Mutating an antibody Fv against ribosomal protein eS6

The target was small ribosomal subunit protein eS6 from unclassified Halobacteriales: MAEFQIVVGDPSDGTTYQLEIDGQDANRFIGRSLGEEVDGDAIGLSGATLELTGGSDTAGRPMRADVHSPDTESILVTGGTGYQPARDGERSRVTVRGAEISDETRQINVKVASDDVDVAAVLGDGDDGSDDE

The starting Fv was: VH: EVQLQESGPSLVKPSQTLSLTCSVTGDSINRHEWSWIRKFPGNKLEYMGYILFRGRISYHPSLKSRISITRDTSKNQYYLQLNSVTTEDTATYYCARQSDNYWGQGTSVTVSS VL: DIVLTQSPATLSVTPGDSVSLSCRASQSVDFFLHWYQQKSHESPRLLIKYFRKLASGIPSRFSGSGSGTDFTLSINSVETEDFGMYFCQQSDDDSDTFGGGTKLEIK

A model of the two together, with the target as the first chain:
Amino acid sequence: MAEFQIVVGDPSDGTTYQLEIDGQDANRFIGRSLGEEVDGDAIGLSGATLELTGGSDTAGRPMRADVHSPDTESILVTGGTGYQPARDGERSRVTVRGAEISDETRQINVKVASDDVDVAAVLGDGDDGSDDE
Amino acid sequence: EVQLQESGPSLVKPSQTLSLTCSVTGDSINRHEWSWIRKFPGNKLEYMGYILFRGRISYHPSLKSRISITRDTSKNQYYLQLNSVTTEDTATYYCARQSDNYWGQGTSVTVSS
Amino acid sequence: DIVLTQSPATLSVTPGDSVSLSCRASQSVDFFLHWYQQKSHESPRLLIKYFRKLASGIPSRFSGSGSGTDFTLSINSVETEDFGMYFCQQSDDDSDTFGGGTKLEIK
């Protein structure tokens, strides 16, 4: 079954949080695509929504929002992340991960899309406040 | 290699508490989802409950009033406690990390006077 | 509770036949439907995850299809090691309900 690292960005103060989820918590994300929203209940943020902004697979391949697939695909690109053309307009085939979350996904980046939730109260001190730095 | 092994009594009297232990070797139980599943006579499976890597627990609703799943990470063991058993609880009990196909061999428990 | 109904209860076939096993959910489980095999004297084994994805080490003669409430496990050219019990399971809610099972037996 799926196991994910969730990277949560809070745009209200620029803070980032990291979570490890699997099992039923992870199931809430499978089948969603980059650009879609997931209910914040999936990570304990009741009343918030989370926007899927990016991610990578277990091999470290970045996900591309414009590839509508849960699988890897070979596509022709002229530029963008991970490709620097030798000449203007030169294309290359690269293998990318599609935009849909699957059990082959490893990292999911989200941002909090609602501004009515106290994210720090839920995620900030939570389960390891013993690390006082 | 990850290995799971169930241990506990093979016979329990009605109204008593069934207590089982799952001993895990080859990986730490403070990661992944770990579950208890039972098979009744007649080959019916029931998912009883699970414990997640952060210690979150969920139980099947039909068992919620009498089931407890706990763990001891220092012993790398997790436990099933089922209170107030009846003959309907006679089954083979499995511990599992089923998403990766790691199962115990199962332990047969009979509830009888 | 989500109820999973498997049919038929028993399926008798000759090795080499192709078969389909049905699982119907009482409400949508989206794609959170999984298939397990249990042979005599063995623990259950995950075959198909997320209704269509082959679990690691599972032969390609197994496949899954369906959506929402109606799911199918297919075995192309049944082999002698395939006889046993087959269960569907849902993980859409925390009850993680199993179906009642289909027995695949030699004709």

Binder residues carry H: or L: for the heavy or light chain, target residues have no prefix, and numbering is sequential along each chain. All structures and binding outcomes here were computed predictions, not measurements.

The site centered on the target's helical Q24, D25, N27 and R28, flanked by a strand at L19 to I21 and loops around M1, I30 and D103. Initially, H:Y50 lay against Q24, and CDR-L3 hydrogen-bonded to Q24 and N27. Light-chain aromatics covered I30, L:K49 and L:K53 paired with the acidic D103 and E104 patch, and H:S99 made a backbone hydrogen bond with M1.

The first mutant, H:F53Y, added a hydroxyl to a CDR-H2 ring that rested on I21. It ranked worse than the starting design and was dropped. The tyrosine could not be placed reliably, so the contacts offered no explanation.

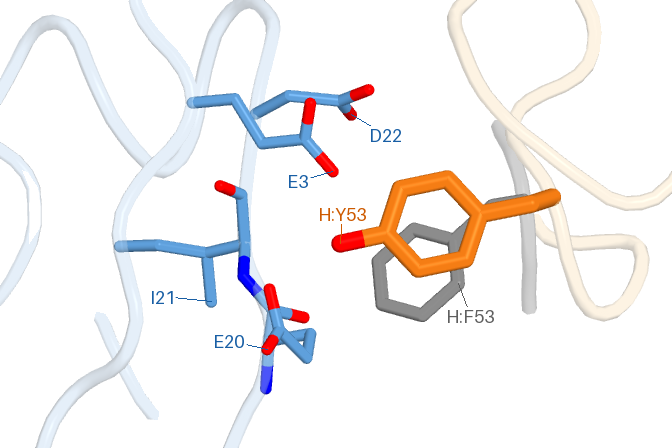
H:F53Y laid onto the earlier pose near E3, E20, I21 and D22, with the old side chain gray, the new one orange and target residues blue. In every panel, a dashed line is a polar contact in that particular model; the text goes by what most predictions agree on, which may be fewer bonds.

L:D96I replaced a CDR-L3 aspartate that hydrogen-bonded to Q24. The mutation was predicted to stabilize the complex and was kept. Isoleucine packed against Q24, while L:K53 lost its packing against D103. A nonpolar neighbor may have suited Q24 better than a carboxylate, which is costly to strip of water.

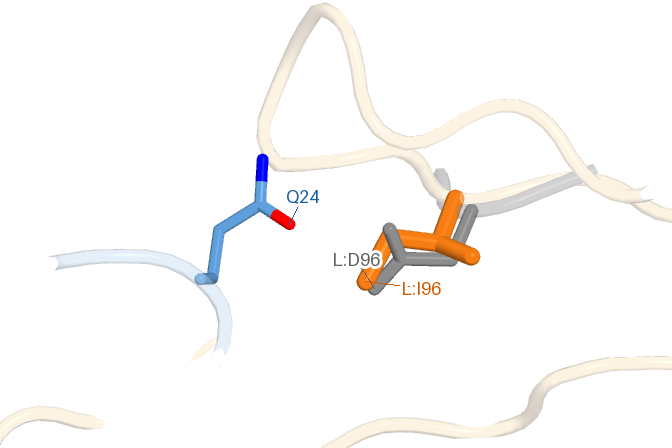
L:D96I beside Q24, with the old binder laid onto the new pose.

H:R54F/L:S91T changed an arginine salt-bridged to D125 and a serine that hydrogen-bonded to N27 and, through its backbone, to Q24. The pair ranked better than the best design so far, and both were carried forward. Threonine preserved the serine's bonds, while phenylalanine settled against L19, I43, G44, V122 and L123. Covering that hydrophobic patch plausibly helped, but neither mutation was tested alone.

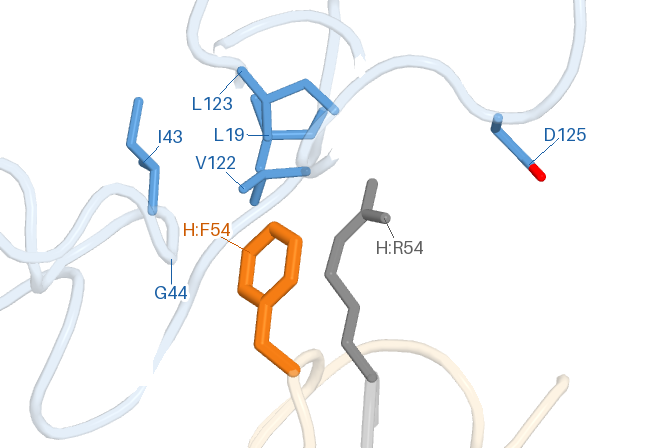
H:R54F with L19, I43, G44, V122, L123 and D125.

H:R56K altered a CDR-H2 arginine that formed a salt bridge with D25 but also lay near the positive R28. It was predicted to be harmless, with no gain, and arginine stayed. Lysine lost the bridge and remained close to R28, suggesting that the bridge contributed little.

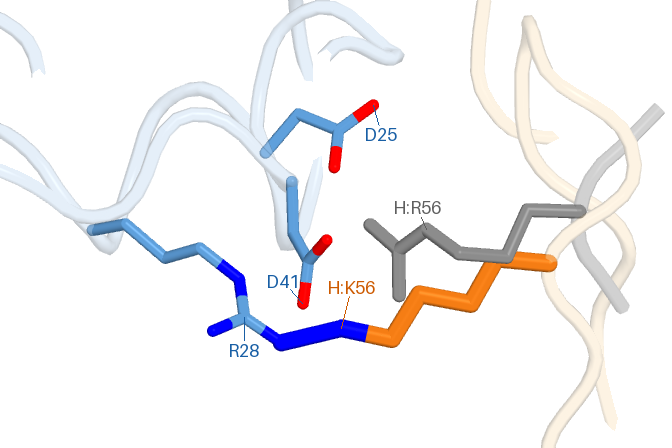
H:R56K with D25, R28 and D41.

In CDR-H1, H:R31W replaced an arginine that only grazed E3 and E20. The mutant ranked about the same and was set aside. Tryptophan merely brushed E20, so the position was probably too peripheral to matter.

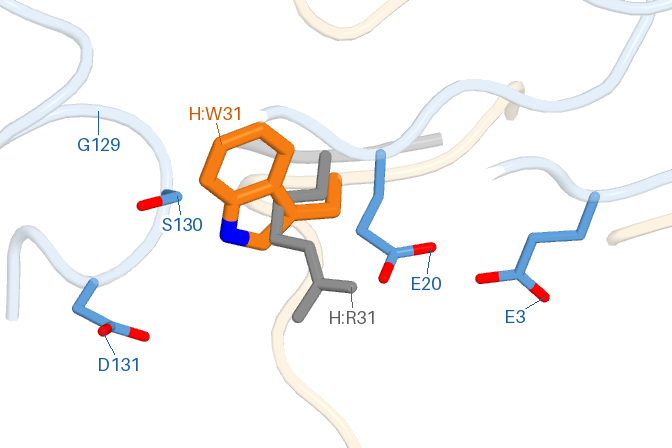
H:R31W near E3, E20 and G129 to D131.

H:R56W put a bulky ring in place of the arginine near D25 and R28. This was predicted to impair binding and was discarded. Tryptophan made only glancing contact with S46. Since lysine had been tolerated, the position seemed to prefer a flexible, positive side chain.

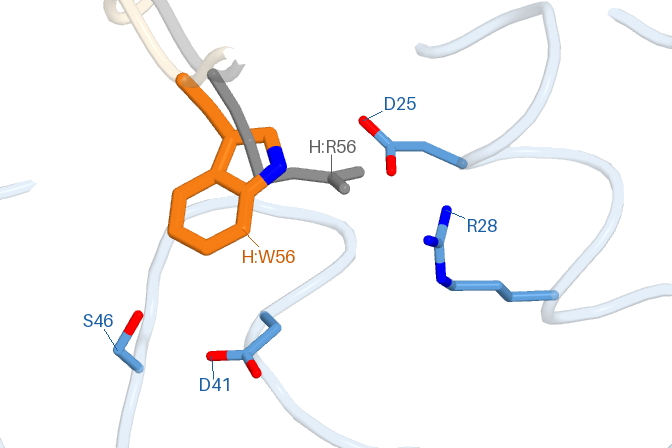
H:R56W with D25, R28, D41 and S46.

L:Y50G removed a CDR-L2 side chain that hydrogen-bonded to N27 and the A2 backbone and lay against I30 and D103. It was predicted to destabilize the complex severely, so tyrosine stayed. No trustworthy pose emerged, but glycine could supply neither the ring's packing nor the hydroxyl's bonds, a likely cause.

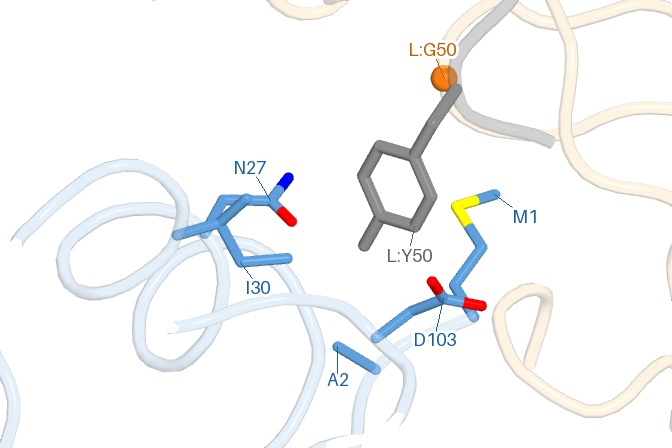
L:Y50G laid onto the earlier pose, with M1, A2, N27, I30 and D103.

L:Y50M exchanged the same tyrosine, with its contacts to A2, N27, I30 and D103, for a flexible hydrophobic residue. The mutant ranked worse and was dropped. Methionine touched only D103, and both the H:S99 bond to M1 and a salt bridge from L:D94 to R28 disappeared. Hydrophobic bulk apparently replaced only part of what tyrosine provided.

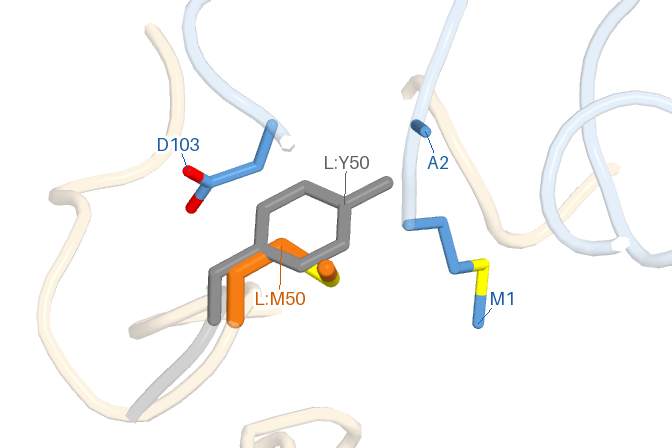
L:Y50M with M1, A2 and D103, the old binder laid onto the new pose.

Next door, L:K49N shortened a framework lysine that touched M1 and paired with D103. Predicted binding was essentially unchanged, and lysine was retained. Asparagine kept the M1 contact without the salt bridge, which therefore looked dispensable.

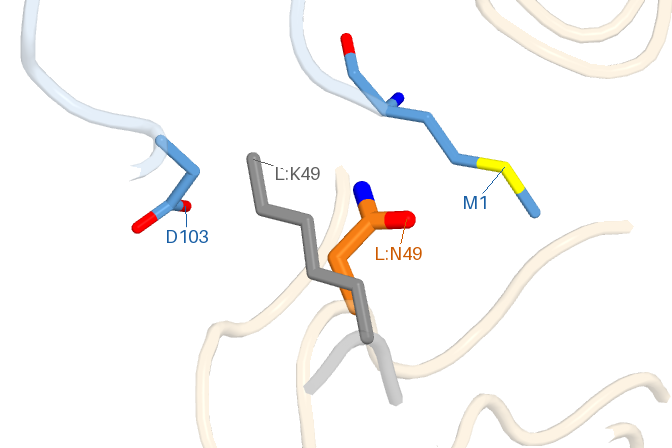
L:K49N beside M1 and D103.

H:H32T/L:T91I changed a histidine that packed against and hydrogen-bonded to D22, together with the threonine bonded to Q24 and N27. The combination was predicted to be very harmful, and neither mutation was kept. Packing against D22 and the backbone bond to Q24 survived, but these residues' hydrogen bonds to D22 and N27 vanished, as did those from L:Y50 to A2 and L:D94 to Q24. Disruption of this polar network probably caused the drop, though the blame could not be divided.

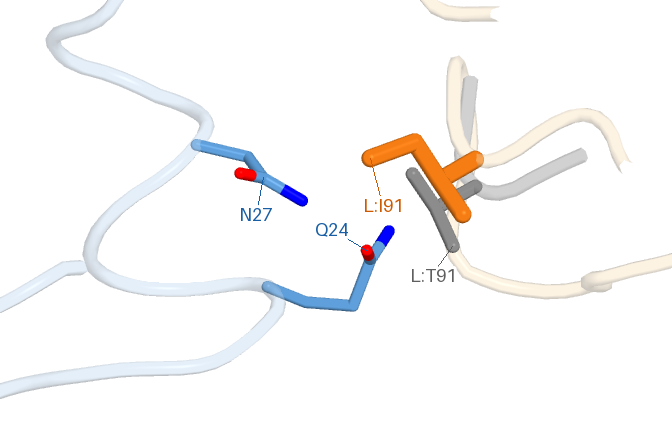
L:T91I beside Q24 and N27.

H:L52N placed an amide where a CDR-H2 leucine leaned on D25. It was predicted to improve binding, and the mutant became the best design so far. Asparagine hydrogen-bonded to D25, likely a better match for a carboxylate than leucine's hydrocarbon. Its neighbors gained contacts too: H:F53 with I21, H:F54 with D25, and H:R56 with the D41 backbone through a hydrogen bond.

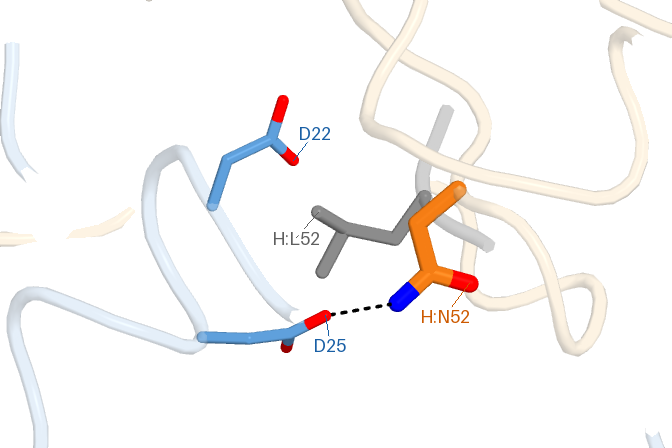
H:L52N beside D22 and D25.

H:F54W enlarged the ring then lying against D25, I43 and G44. The ranking hardly moved, and phenylalanine stayed. Tryptophan still covered I43 and G44 and hydrogen-bonded to D25, suggesting that either aromatic served and the added bond brought little net benefit.

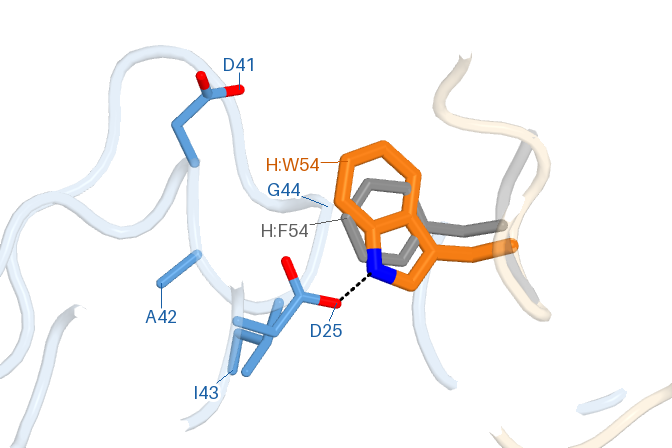
H:F54W with D25 and D41 to G44.

L:D93E lengthened a CDR-L3 residue whose backbone hydrogen-bonded to Q24. It was predicted to be neutral and was not adopted. The bond persisted, as might be expected of a main-chain contact. H:E33 came close to the like-charged D25, with no evident net cost.

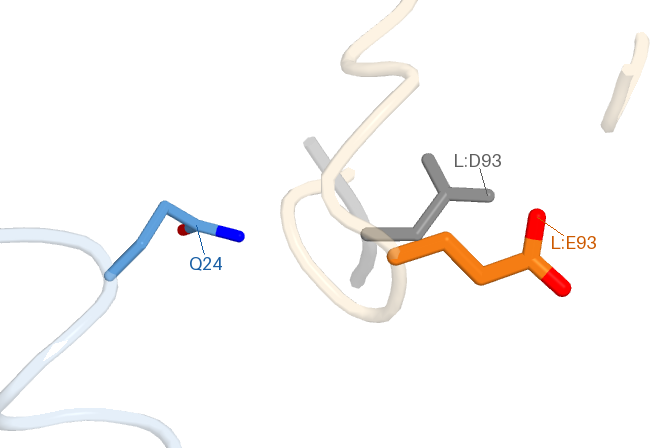
L:D93E beside Q24.

H:N52Q added a methylene to the asparagine bonded to D25. This mutant ranked level with the best design so far, which kept its asparagine. Glutamine held the D25 bond and added one to the D22 backbone. Offering D25 a polar partner seemed to matter more than the amide's reach.

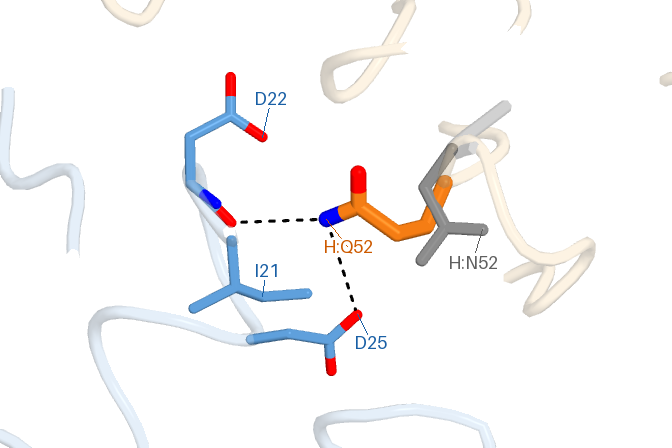
H:N52Q with I21, D22 and D25.

L:D94Q neutralized an aspartate that hydrogen-bonded to Q24 and formed a salt bridge with R28. Predicted to destabilize the complex, it was rejected. Glutamine scarcely reached Q24, the L:D93 backbone lost its bond to Q24, and H:F54 came off D25. The short carboxylate may have helped hold CDR-L3 against the helix.

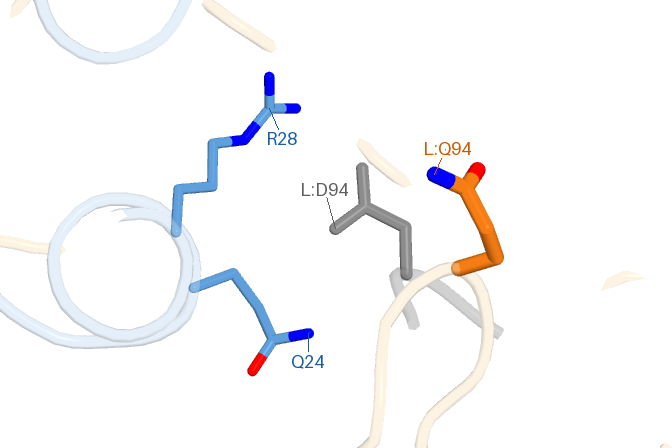
L:D94Q beside Q24 and R28.

H:F53K substituted lysine for the phenylalanine that by then rested on L19 and I21. The mutation was predicted to be helpful and was kept. Lysine hydrogen-bonded to the E20 backbone, while H:F54 gained contact with L19 and lost it with D25. Given the tyrosine result, polarity alone seemed insufficient; a flexible, positive donor may have fitted this acidic stretch better than either ring.

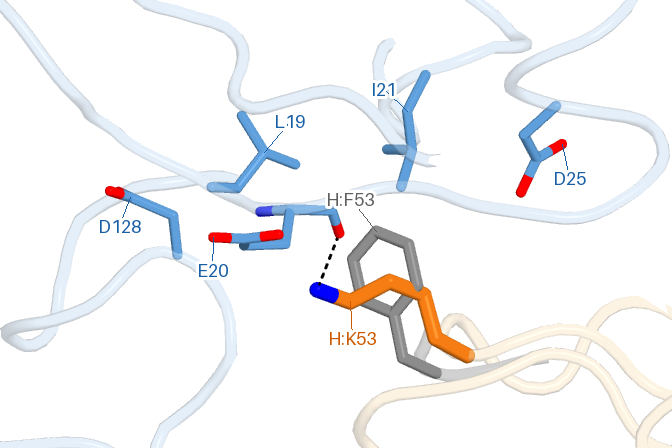
H:F53K with L19, E20, I21, D25 and D128.

The best design overall carried H:L52N/H:F53K/H:R54F/L:S91T/L:D96I. It ranked far better than the start, and its interface was predicted with confidence.

Its sequence was: VH: EVQLQESGPSLVKPSQTLSLTCSVTGDSINRHEWSWIRKFPGNKLEYMGYINKFGRISYHPSLKSRISITRDTSKNQYYLQLNSVTTEDTATYYCARQSDNYWGQGTSVTVSS VL: DIVLTQSPATLSVTPGDSVSLSCRASQSVDFFLHWYQQKSHESPRLLIKYFRKLASGIPSRFSGSGSGTDFTLSINSVETEDFGMYFCQQTDDDSITFGGGTKLEIK

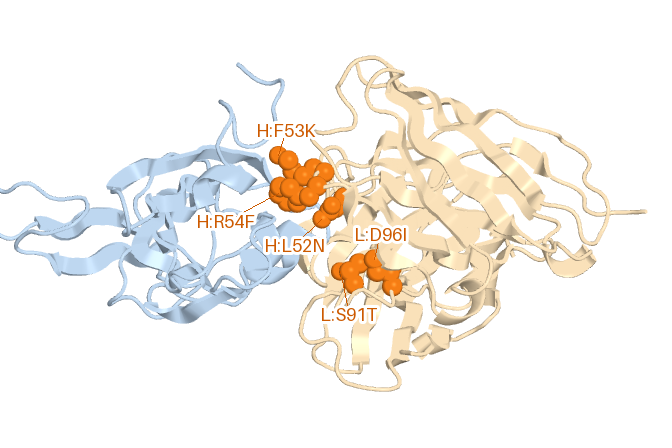
The whole final complex, with the target pale blue, the binder pale orange and side chains that differ from the start as orange spheres.

Taken together, the predictions favored a binder that surrounded D22 to R28 with hydrogen-bonding partners and packed against the surfaces on either side. In the light chain, that meant tyrosine at L:50 to span A2, N27, I30 and D103, aspartate at L:94, and nonpolar isoleucine at L:96 against Q24. In CDR-H2, they favored an amide at H:52 for D25, lysine at H:53 for the E20 backbone, and arginine or lysine at H:56. An aromatic at H:54 over I43 and G44, histidine at H:32 and a small hydroxyl-bearing residue at L:91 also appeared favorable, though that evidence came mainly from paired mutations.

The changes to avoid, by these predictions, were stripping the ring from L:Y50, replacing L:D94 with glutamine, putting tyrosine at H:53 or tryptophan at H:56, and giving up the H:32 and L:91 side-chain bonds together. The substitutions tried at H:31, L:49 and L:93 made little difference, and an extra hydrogen bond or salt bridge did not by itself ensure better predicted binding.